Antibody substitutions against a YdhG-like domain protein

The target was the YdhG-like domain-containing protein from Acholeplasma laidlawii: MSVKEVVFVAKFESVESYLNSLSGKSLKYVETIRSLILNLNKDIHEYSAYGLLAYKVNGYTCYIGGFANHVGIYGPISDVIKLYKEPLQSYKVSKGTIQFPLDKPLDLMLIEKIIKTSLHL

The starting binder was an antibody Fv, with its heavy chain (HC) and light chain (LC) each numbered sequentially: VH: QVQLVQSGAEVKKPGSSVKVSCKASGYIFTDHAIHWVRQAPGQGLEWMGIIIPKLSLDYYNQRFKGRVTITADESTSTAYMELSSLRSEDTAVYYCARHDVFTNAWDYWGQGTLVTVSS VL: DIVMTQTPLSLSVTPGQPASISCRSSQSLELKDGNTILHWYLQKPGQSPQLLIYKVSNRASGVPDRFSGSGSGTDFTLKISRVEAEDVGVYYCMQYTDSPVTFGQGTKLEIK

Computed backbone of the complex, before any changes:
């Protein structure tokens, strides 16, 4: 996955149109993480931005997206990446990106911690 | 009301660098991306790159081959574009433009910054 | 790169007459969801570009209804039903479908 894919891959007007653009394991993983996020807090506002799904609550936002070989968590997450450095050692990470490959099961406990911390929940 | 105010005109020598600022007001700075575009005298528009502060992501037109660095300072609501190894063909007006994340339109533009590169 | 070709490059119009500007892309601008990210900008003399039309046919806020956009795939058109003196400037189409973002070369509109 590249920053180009985040910037240019898709411009969707709705969450539904974004999800309809996904298929296979990518769709399954995005839907799993989506369900996890929406169950964290009733006030989370979900929308589509930057070819991703966005989740906003209390002024904090994080993003998820599905790609050919991974699902990703995006946003201003550098502090979150630093906090979870040890459990993230086996994943591809950058200053604003954490990638979870589709050929591995999702670590839902880790993903929940990352999302809660990103949204200050 | 949304406003993008850029730094003043600059005169530079070939081989040097320039850093143009773009201060945003009238909206939550991190909710929208900022593009940089340039226009050589009497010429059309050329896209240079984007910064997405909320995602901590920047991306560039490959024709600049790493000569461009776009950054943002959230505490001052200011984006910056730095162009290095300046050449005479880099003489242009440089614009910042807000990318409205909801419509995907570039709806507000800065006033432009003339950068003149001469020996 | 997606090449955006505008015709004509220059247009001289009597006030009150219609004008039409064509923009053709070197490949389809349609995204997977059916959206087409093709925008039109006007740069008035001495000013920054300003958004006229976004996503082919949507008028930006404050843009008079004499401006309309249409098209699909690779062929797009900006129409002005009745040209006024304030419409003078250079018109650009822009695609934001694939990297890099590219503009048409511009169409200069003048009053006869």
């Amino acid at each position: 996955m590249s920053v180009k894919e985040v910037v240019f891959v898709a411009k969707f007007e709705s969450v539904e149109s974004y999800l309809n653009s996904l298929s296979g394991k990518s769709l399954k993983y995005v839907e799993t993480i989506r369900s996890l996020i929406l169950n964290l807090n009733k006030d989370i506002h979900e929308y589509s931005a930057y070819g991703l799904l966005a989740y906003k609550v209390n002024g904090y936002t994080c993003y998820i997206g599905g790609f050919a070989n991974h699902v990703g968590i995006y946003g201003p997450i550098s502090d979150v990446i630093k906090l979870y450095k040890e459990p993230l050692q086996s994943y591809k990470v950058s200053k604003g990106t954490i990638q979870f490959p589709l050929d591995k099961p999702l670590d839902l406990m880790l993903i929940e911690k990352i999302i809660k911390t990103s949204l200050h929940l | 009301q949304v406003q993008l105010v850029q730094s003043g005109a600059e005169v530079k020598k070939p081989g040097s660098s320039v850093k143009v600022s773009c201060k945003a007001s009238g909206y939550i700075f991190t909710d929208h991306a900022i593009h940089w575009v340039r226009q050589a005298p009497g010429q059309g528009l050329e896209w240079m790159g984007i910064i997405i502060p909320k995602l901590s992501l920047d991306y560039y037109n490959q024709r600049f081959k790493g000569r461009v660095t776009i950054t943002a300072d959230e505490s001052t609501s200011t984006a910056y574009m730095e162009l290095s190894s300046l050449r005479s063909e880099d003489t242009a007006v440089y614009y910042c433009a807000r990318h409205d994340v909801f419509t995907n339109a570039w709806d507000y533009w800065g006033q432009g910054t003339l950068v003149t590169v001469s020996s | 790169d997606i090449v955006m070709t505008q015709t004509p490059l220059s247009l001289s119009v009597t006030p009150g007459q219609p004008a039409s500007i064509s923009c053709r892309s070197s490949q389809s601008l349609e995204l997977k969801d059916g959206n087409t990210i093709l925008h039109w900008y006007l740069q008035k003399p001495g000013q920054s570009p300003q958004l006229l039309i976004y996503k082919v046919s949507n008028r930006a806020s404050g843009v008079p209804d004499r401006f309309s956009g249409s098209g699909s795939g690779t062929d797009f058109t900006l129409k002005i039903s009745r040209v006024e003196a304030e419409d003078v400037g250079v018109y650009y189409c822009m695609q934001y479908t694939d990297s890099p973002v590219t503009f048409g070369q511009g169409t200069k509109l003048e009053i006869k």

Every structure and outcome here reflects a computational model's view of the interface, and none was measured in a lab.

1. The first mutant changed Y to L at position 96 of the LC, in CDR-L3. In silico, this was expected to lower affinity for the target. The model could not place either the start or the mutant reliably on the target, so there were no contacts to explain the drop. The starting design remained the incumbent, our best design so far.

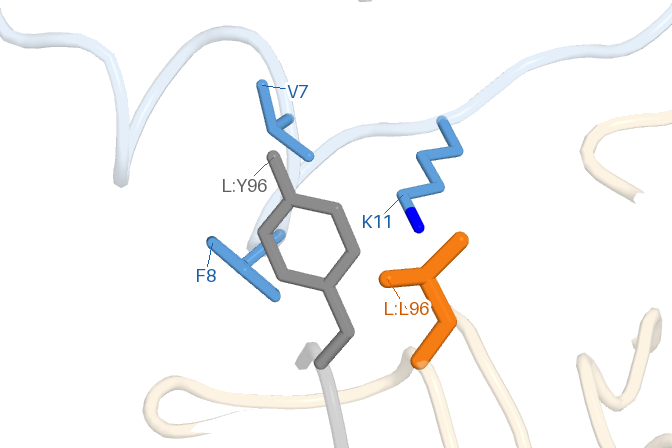
LC Y to L at position 96 is shown with target V7, F8 and K11, with the old side chain gray, the new one orange and the target residues blue. Dashes in these pictures mark polar contacts in a single prediction; the text follows the consensus of the predictions, so the two can differ.

2. Next came two HC substitutions, H to D at position 32 in CDR-H1 and I to F at position 52 in CDR-H2. The prediction was that they might render the binder less potent at binding than the incumbent. One added a negative charge and the other an aromatic ring, but with no dependable pose and neither tested alone, the cause stayed open. Both were dropped.

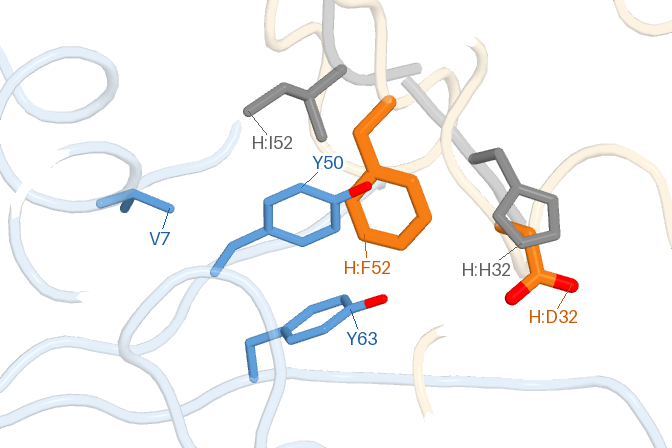
HC I to F at position 52 and H to D at position 32 appear with target V7, Y50 and Y63.

3. When D to E at position 58 was introduced into the HC, in CDR-H2, predicted binding stayed about the same. The substitution kept the negative charge and lengthened the side chain by one carbon. The binder's placement was still uncertain, and the incumbent stayed.

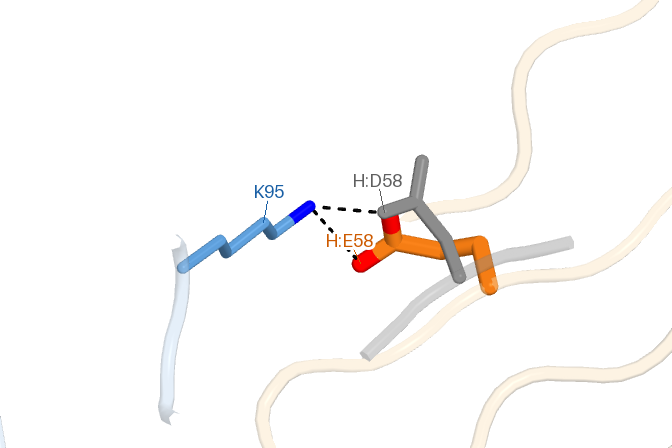
HC D to E at position 58 is drawn with target K95.

4. With F to Y at HC position 102, in CDR-H3, and D to S at LC position 98, in CDR-L3, computed binding stayed roughly flat. Adding a hydroxyl to one loop and removing a charge from the other left us without a trustworthy interface to read. Neither substitution was kept.

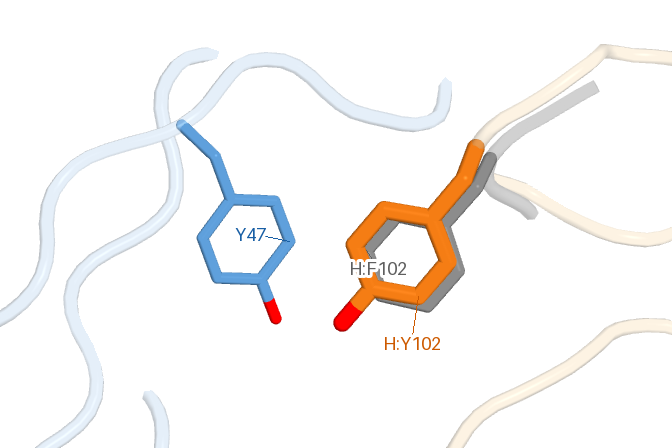
HC F to Y at position 102 is shown with target Y47.

5. This mutant combined L to R at HC position 57, in CDR-H2, with H to Y at HC position 99, in CDR-H3. Against the incumbent, it was predicted to be a far better binder. Now the model settled on a pose. HC Y99 rested against target Y50, while HC R57 only grazed target V6, Y74 and T97. The pairing of two aromatic rings may have helped anchor the complex, but the substitutions arrived together, so neither could take the credit alone. Both went into the new incumbent.

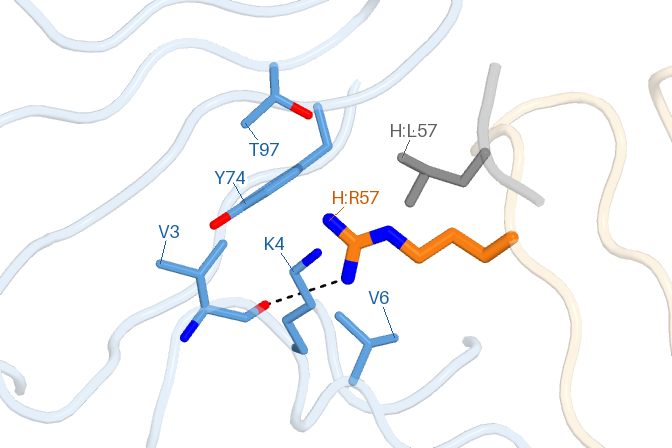
HC L to R at position 57 appears with target V3, K4, V6, Y74 and T97.

6. In silico, I to D at position 50 and K to R at position 54, both in CDR-H2 of the HC, were expected to lower affinity sharply. In the incumbent, HC I50 lay against target F8, and HC K54 hydrogen-bonded to target T61 while touching T61, Y63 and P76. The mutant no longer had a reliable pose. Putting a carboxylate against a hydrophobic ring was a plausible cause, although the bulkier arginine could also have contributed. The pair was discarded.

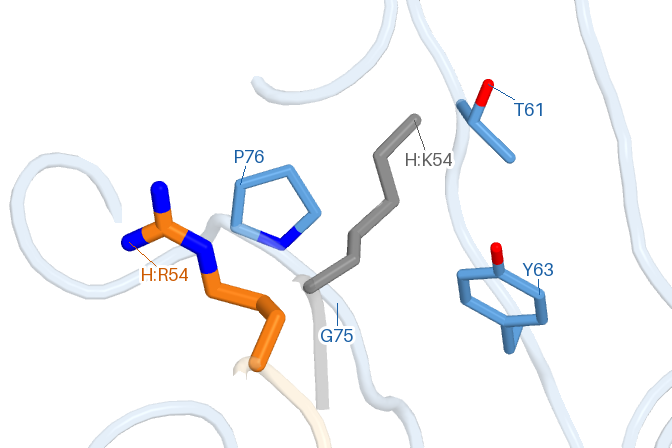
HC K to R at position 54 is drawn with target T61, Y63, G75 and P76.

7. Y to N at HC position 59, also in CDR-H2, was modelled as rendering the binder far more potent at binding than the incumbent. The tyrosine had hydrogen-bonded to the backbone of target V6 and packed against V6 and F8. The asparagine kept only the F8 contact, but its neighbors changed too. HC I52 and R57 gained packing with target F8, and HC L55 with target V6. Meanwhile, HC H35 and W47 lost contact with target F8, and HC K54 lost its hydrogen bond to the target T61 side chain. Perhaps the smaller residue let this stretch of the target settle more favorably along CDR-H2. The mutant became the incumbent.

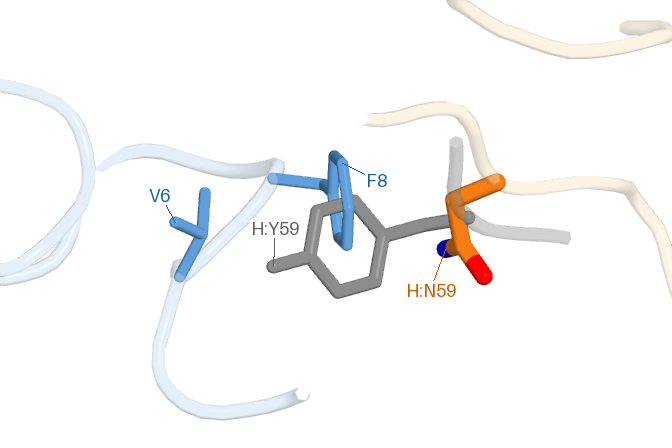
HC Y to N at position 59 is shown with target V6 and F8.

8. When K to E at position 54 was introduced into the HC, predicted binding improved. In the incumbent, this lysine hydrogen-bonded to the backbone of target T61 and touched target G75. The glutamate hydrogen-bonded to the side chains of target T61 and Y63 and packed against both, and HC N59 gained a hydrogen bond to target K4. Threonine and tyrosine both offer hydroxyl donors, which probably made a carboxylate the more suitable partner. This substitution was carried forward.

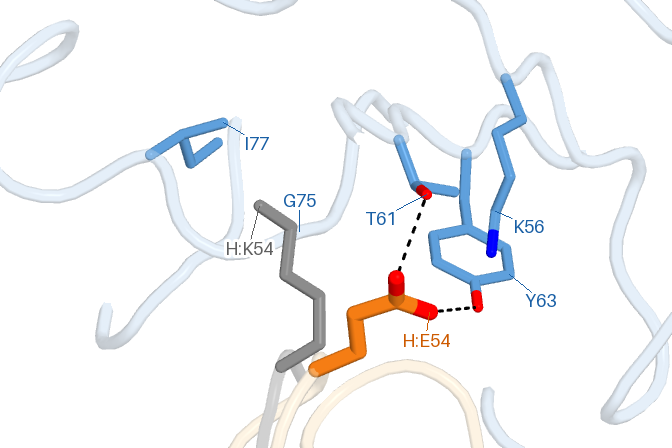
HC K to E at position 54 appears with target K56, T61, Y63, G75 and I77.

9. When A to M at position 33 was applied to the HC, in CDR-H1, computed binding went down steeply. The alanine's methyl group had sat against target Y50, and with methionine the model could no longer place the binder with confidence. There was probably no room for a long side chain beside that ring. The incumbent kept its alanine.

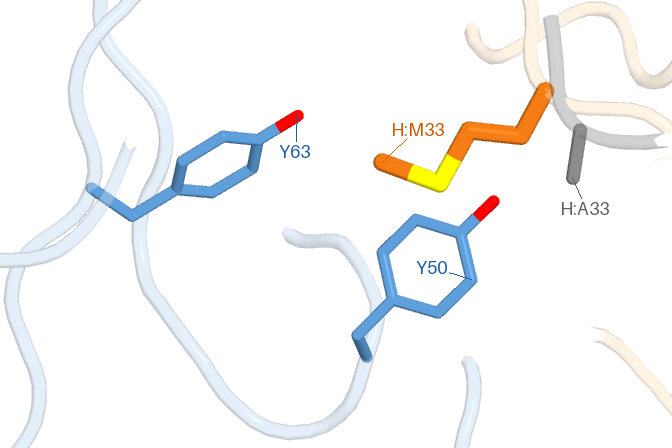
HC A to M at position 33 is drawn with target Y50 and Y63.

10. Against the incumbent, D to F at HC position 58 was predicted to give a poorer binder. The aspartate had only brushed target F8, and the phenylalanine found no consistent partner. Around it, HC L55 lost its packing with target V6, HC R57 its packing with target F8, and HC N59 its hydrogen bond to target K4. That suggested that a residue with little contact of its own could still help position its loop. The substitution was not kept.

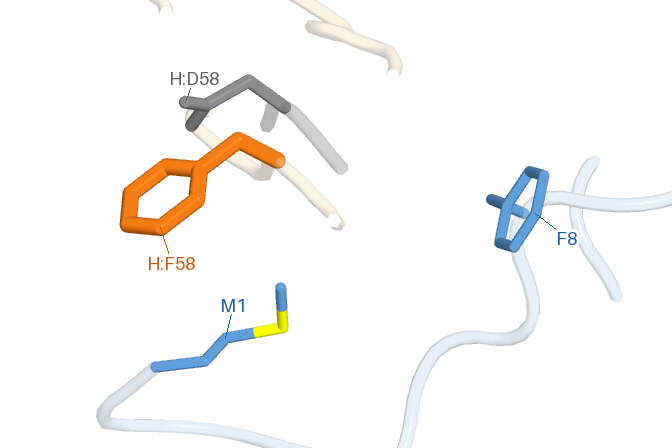
HC D to F at position 58 is shown with target M1 and F8.

11. In silico, D to K at HC position 58 together with Y to M at LC position 96 was expected to lower affinity. The lysine reversed the charge and lost the aspartate's faint touch on target F8. LC Y96 had hydrogen-bonded to the backbone of target F8, packed against V9 and A10, and shared a backbone-to-backbone hydrogen bond with A10. Methionine merely skimmed target V9. HC R57 gained a hydrogen bond to the target K95 backbone and LC S99 reached target F8, but HC I52 and R57 came off F8, and HC L55 came off target V6. Either substitution could have been responsible, and the incumbent stood.

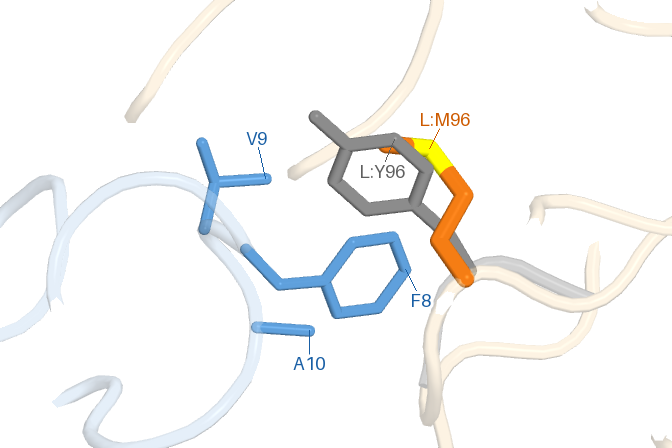
LC Y to M at position 96 appears with target F8, V9 and A10.

12. Y to V at LC position 96, the model predicted, might render the binder less potent at binding than the incumbent. Valine preserved the backbone-to-backbone bond with target A10, but lost the tyrosine's packing and its bond to the target F8 backbone. LC N35 gained a hydrogen bond to target E13, while HC L55 and R57 lost target V6 and HC N59 lost its bond to target K4. Leucine, methionine and valine had now all appeared here in poorer mutants, so hydrophobicity alone seemed no replacement for tyrosine's ring and hydroxyl. The tyrosine stayed.

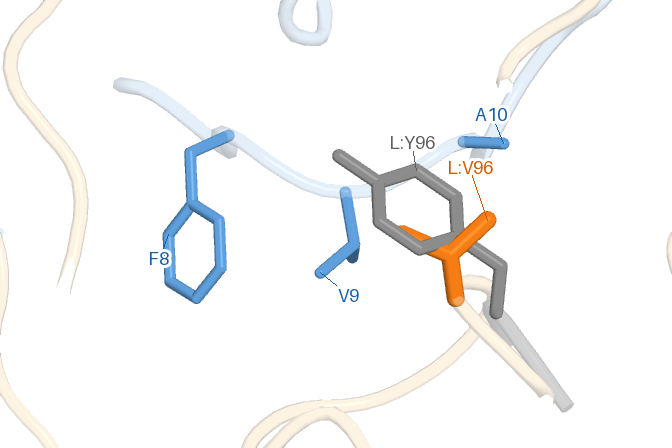
LC Y to V at position 96 is drawn with target F8, V9 and A10.

13. When R to H at position 57 was introduced into the HC, predicted binding weakened. The arginine had lain against target V6 and F8 and hydrogen-bonded to target T97, whereas histidine kept only F8. HC L55 also lost target V6, HC N59 its bond to target K4, and HC N104 its packing with target A10. New contacts to target K11 from HC N104, LC I37 and the LC Y96 backbone apparently did not compensate. Histidine was probably too short to span the same surface, and the incumbent was unchanged.

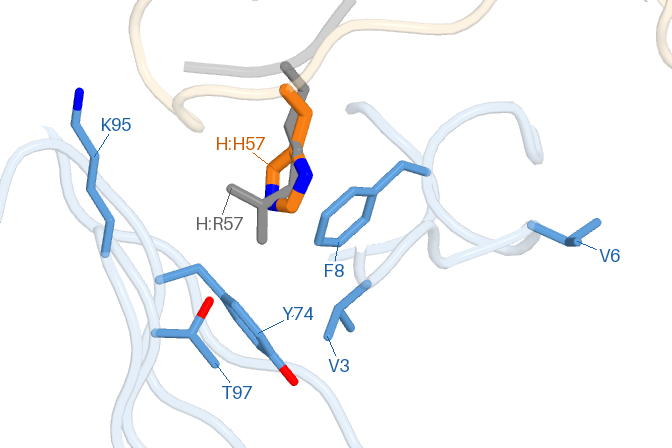
HC R to H at position 57 is shown with target V3, V6, F8, Y74, K95 and T97.

14. When Y to W at position 99 was applied to the HC, computed binding went far down. The tyrosine had packed against target Y50, but tryptophan hardly met it. The HC A33 backbone gained a hydrogen bond to target Y50, while HC L55 lost target V6, HC N59 its bond to target K4, and LC D33 its packing with target E13. The larger ring may have fitted poorly and shifted both chains on the target. It was not carried forward.

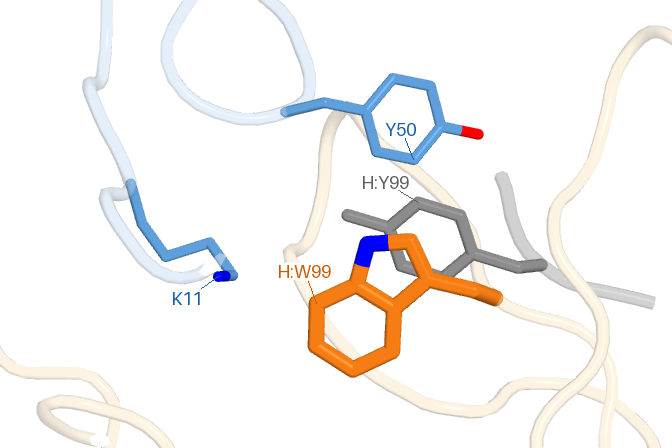
HC Y to W at position 99 appears with target K11 and Y50.

The best design overall was mutant 8, predicted to bind far better than the start and with a confidently modelled interface. It carried four HC substitutions: K to E at position 54, L to R at position 57, Y to N at position 59 and H to Y at position 99.

Its sequence was: VH: QVQLVQSGAEVKKPGSSVKVSCKASGYIFTDHAIHWVRQAPGQGLEWMGIIIPELSRDNYNQRFKGRVTITADESTSTAYMELSSLRSEDTAVYYCARYDVFTNAWDYWGQGTLVTVSS VL: DIVMTQTPLSLSVTPGQPASISCRSSQSLELKDGNTILHWYLQKPGQSPQLLIYKVSNRASGVPDRFSGSGSGTDFTLKISRVEAEDVGVYYCMQYTDSPVTFGQGTKLEIK

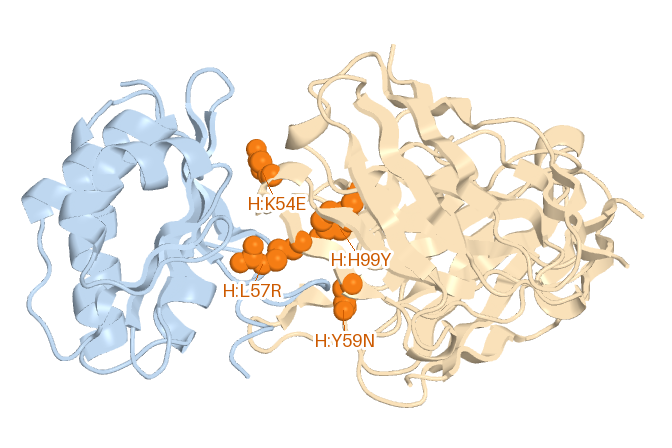
The whole final complex is shown with the target pale blue, the binder pale orange and the side chains that differ from the start as orange spheres.

So what did this target want from a binder? The predictions favored close packing around two of its aromatic residues, F8 and Y50. Target F8 was met by hydrophobic HC I50 and I52, a long arginine at HC 57 that also reached target T97, and a compact asparagine at HC 59. Target Y50 was best served by a small alanine at HC 33 and a tyrosine at HC 99, with HC I52, L55 and V101 alongside. The predictions also favored glutamate at HC 54, facing the hydroxyls of target T61 and Y63, and tyrosine at LC 96, along target F8 to A10. Modelled salt bridges joined HC D31 to target K56 and LC K55 to target E13, though no mutant tested them.

The predictions argued against extra bulk at HC 33, tyrosine at HC 59, tryptophan at HC 99, histidine at HC 57 and aliphatic replacements at LC 96. They supported keeping HC 58 acidic and, more tentatively, keeping negative charge out of HC 50.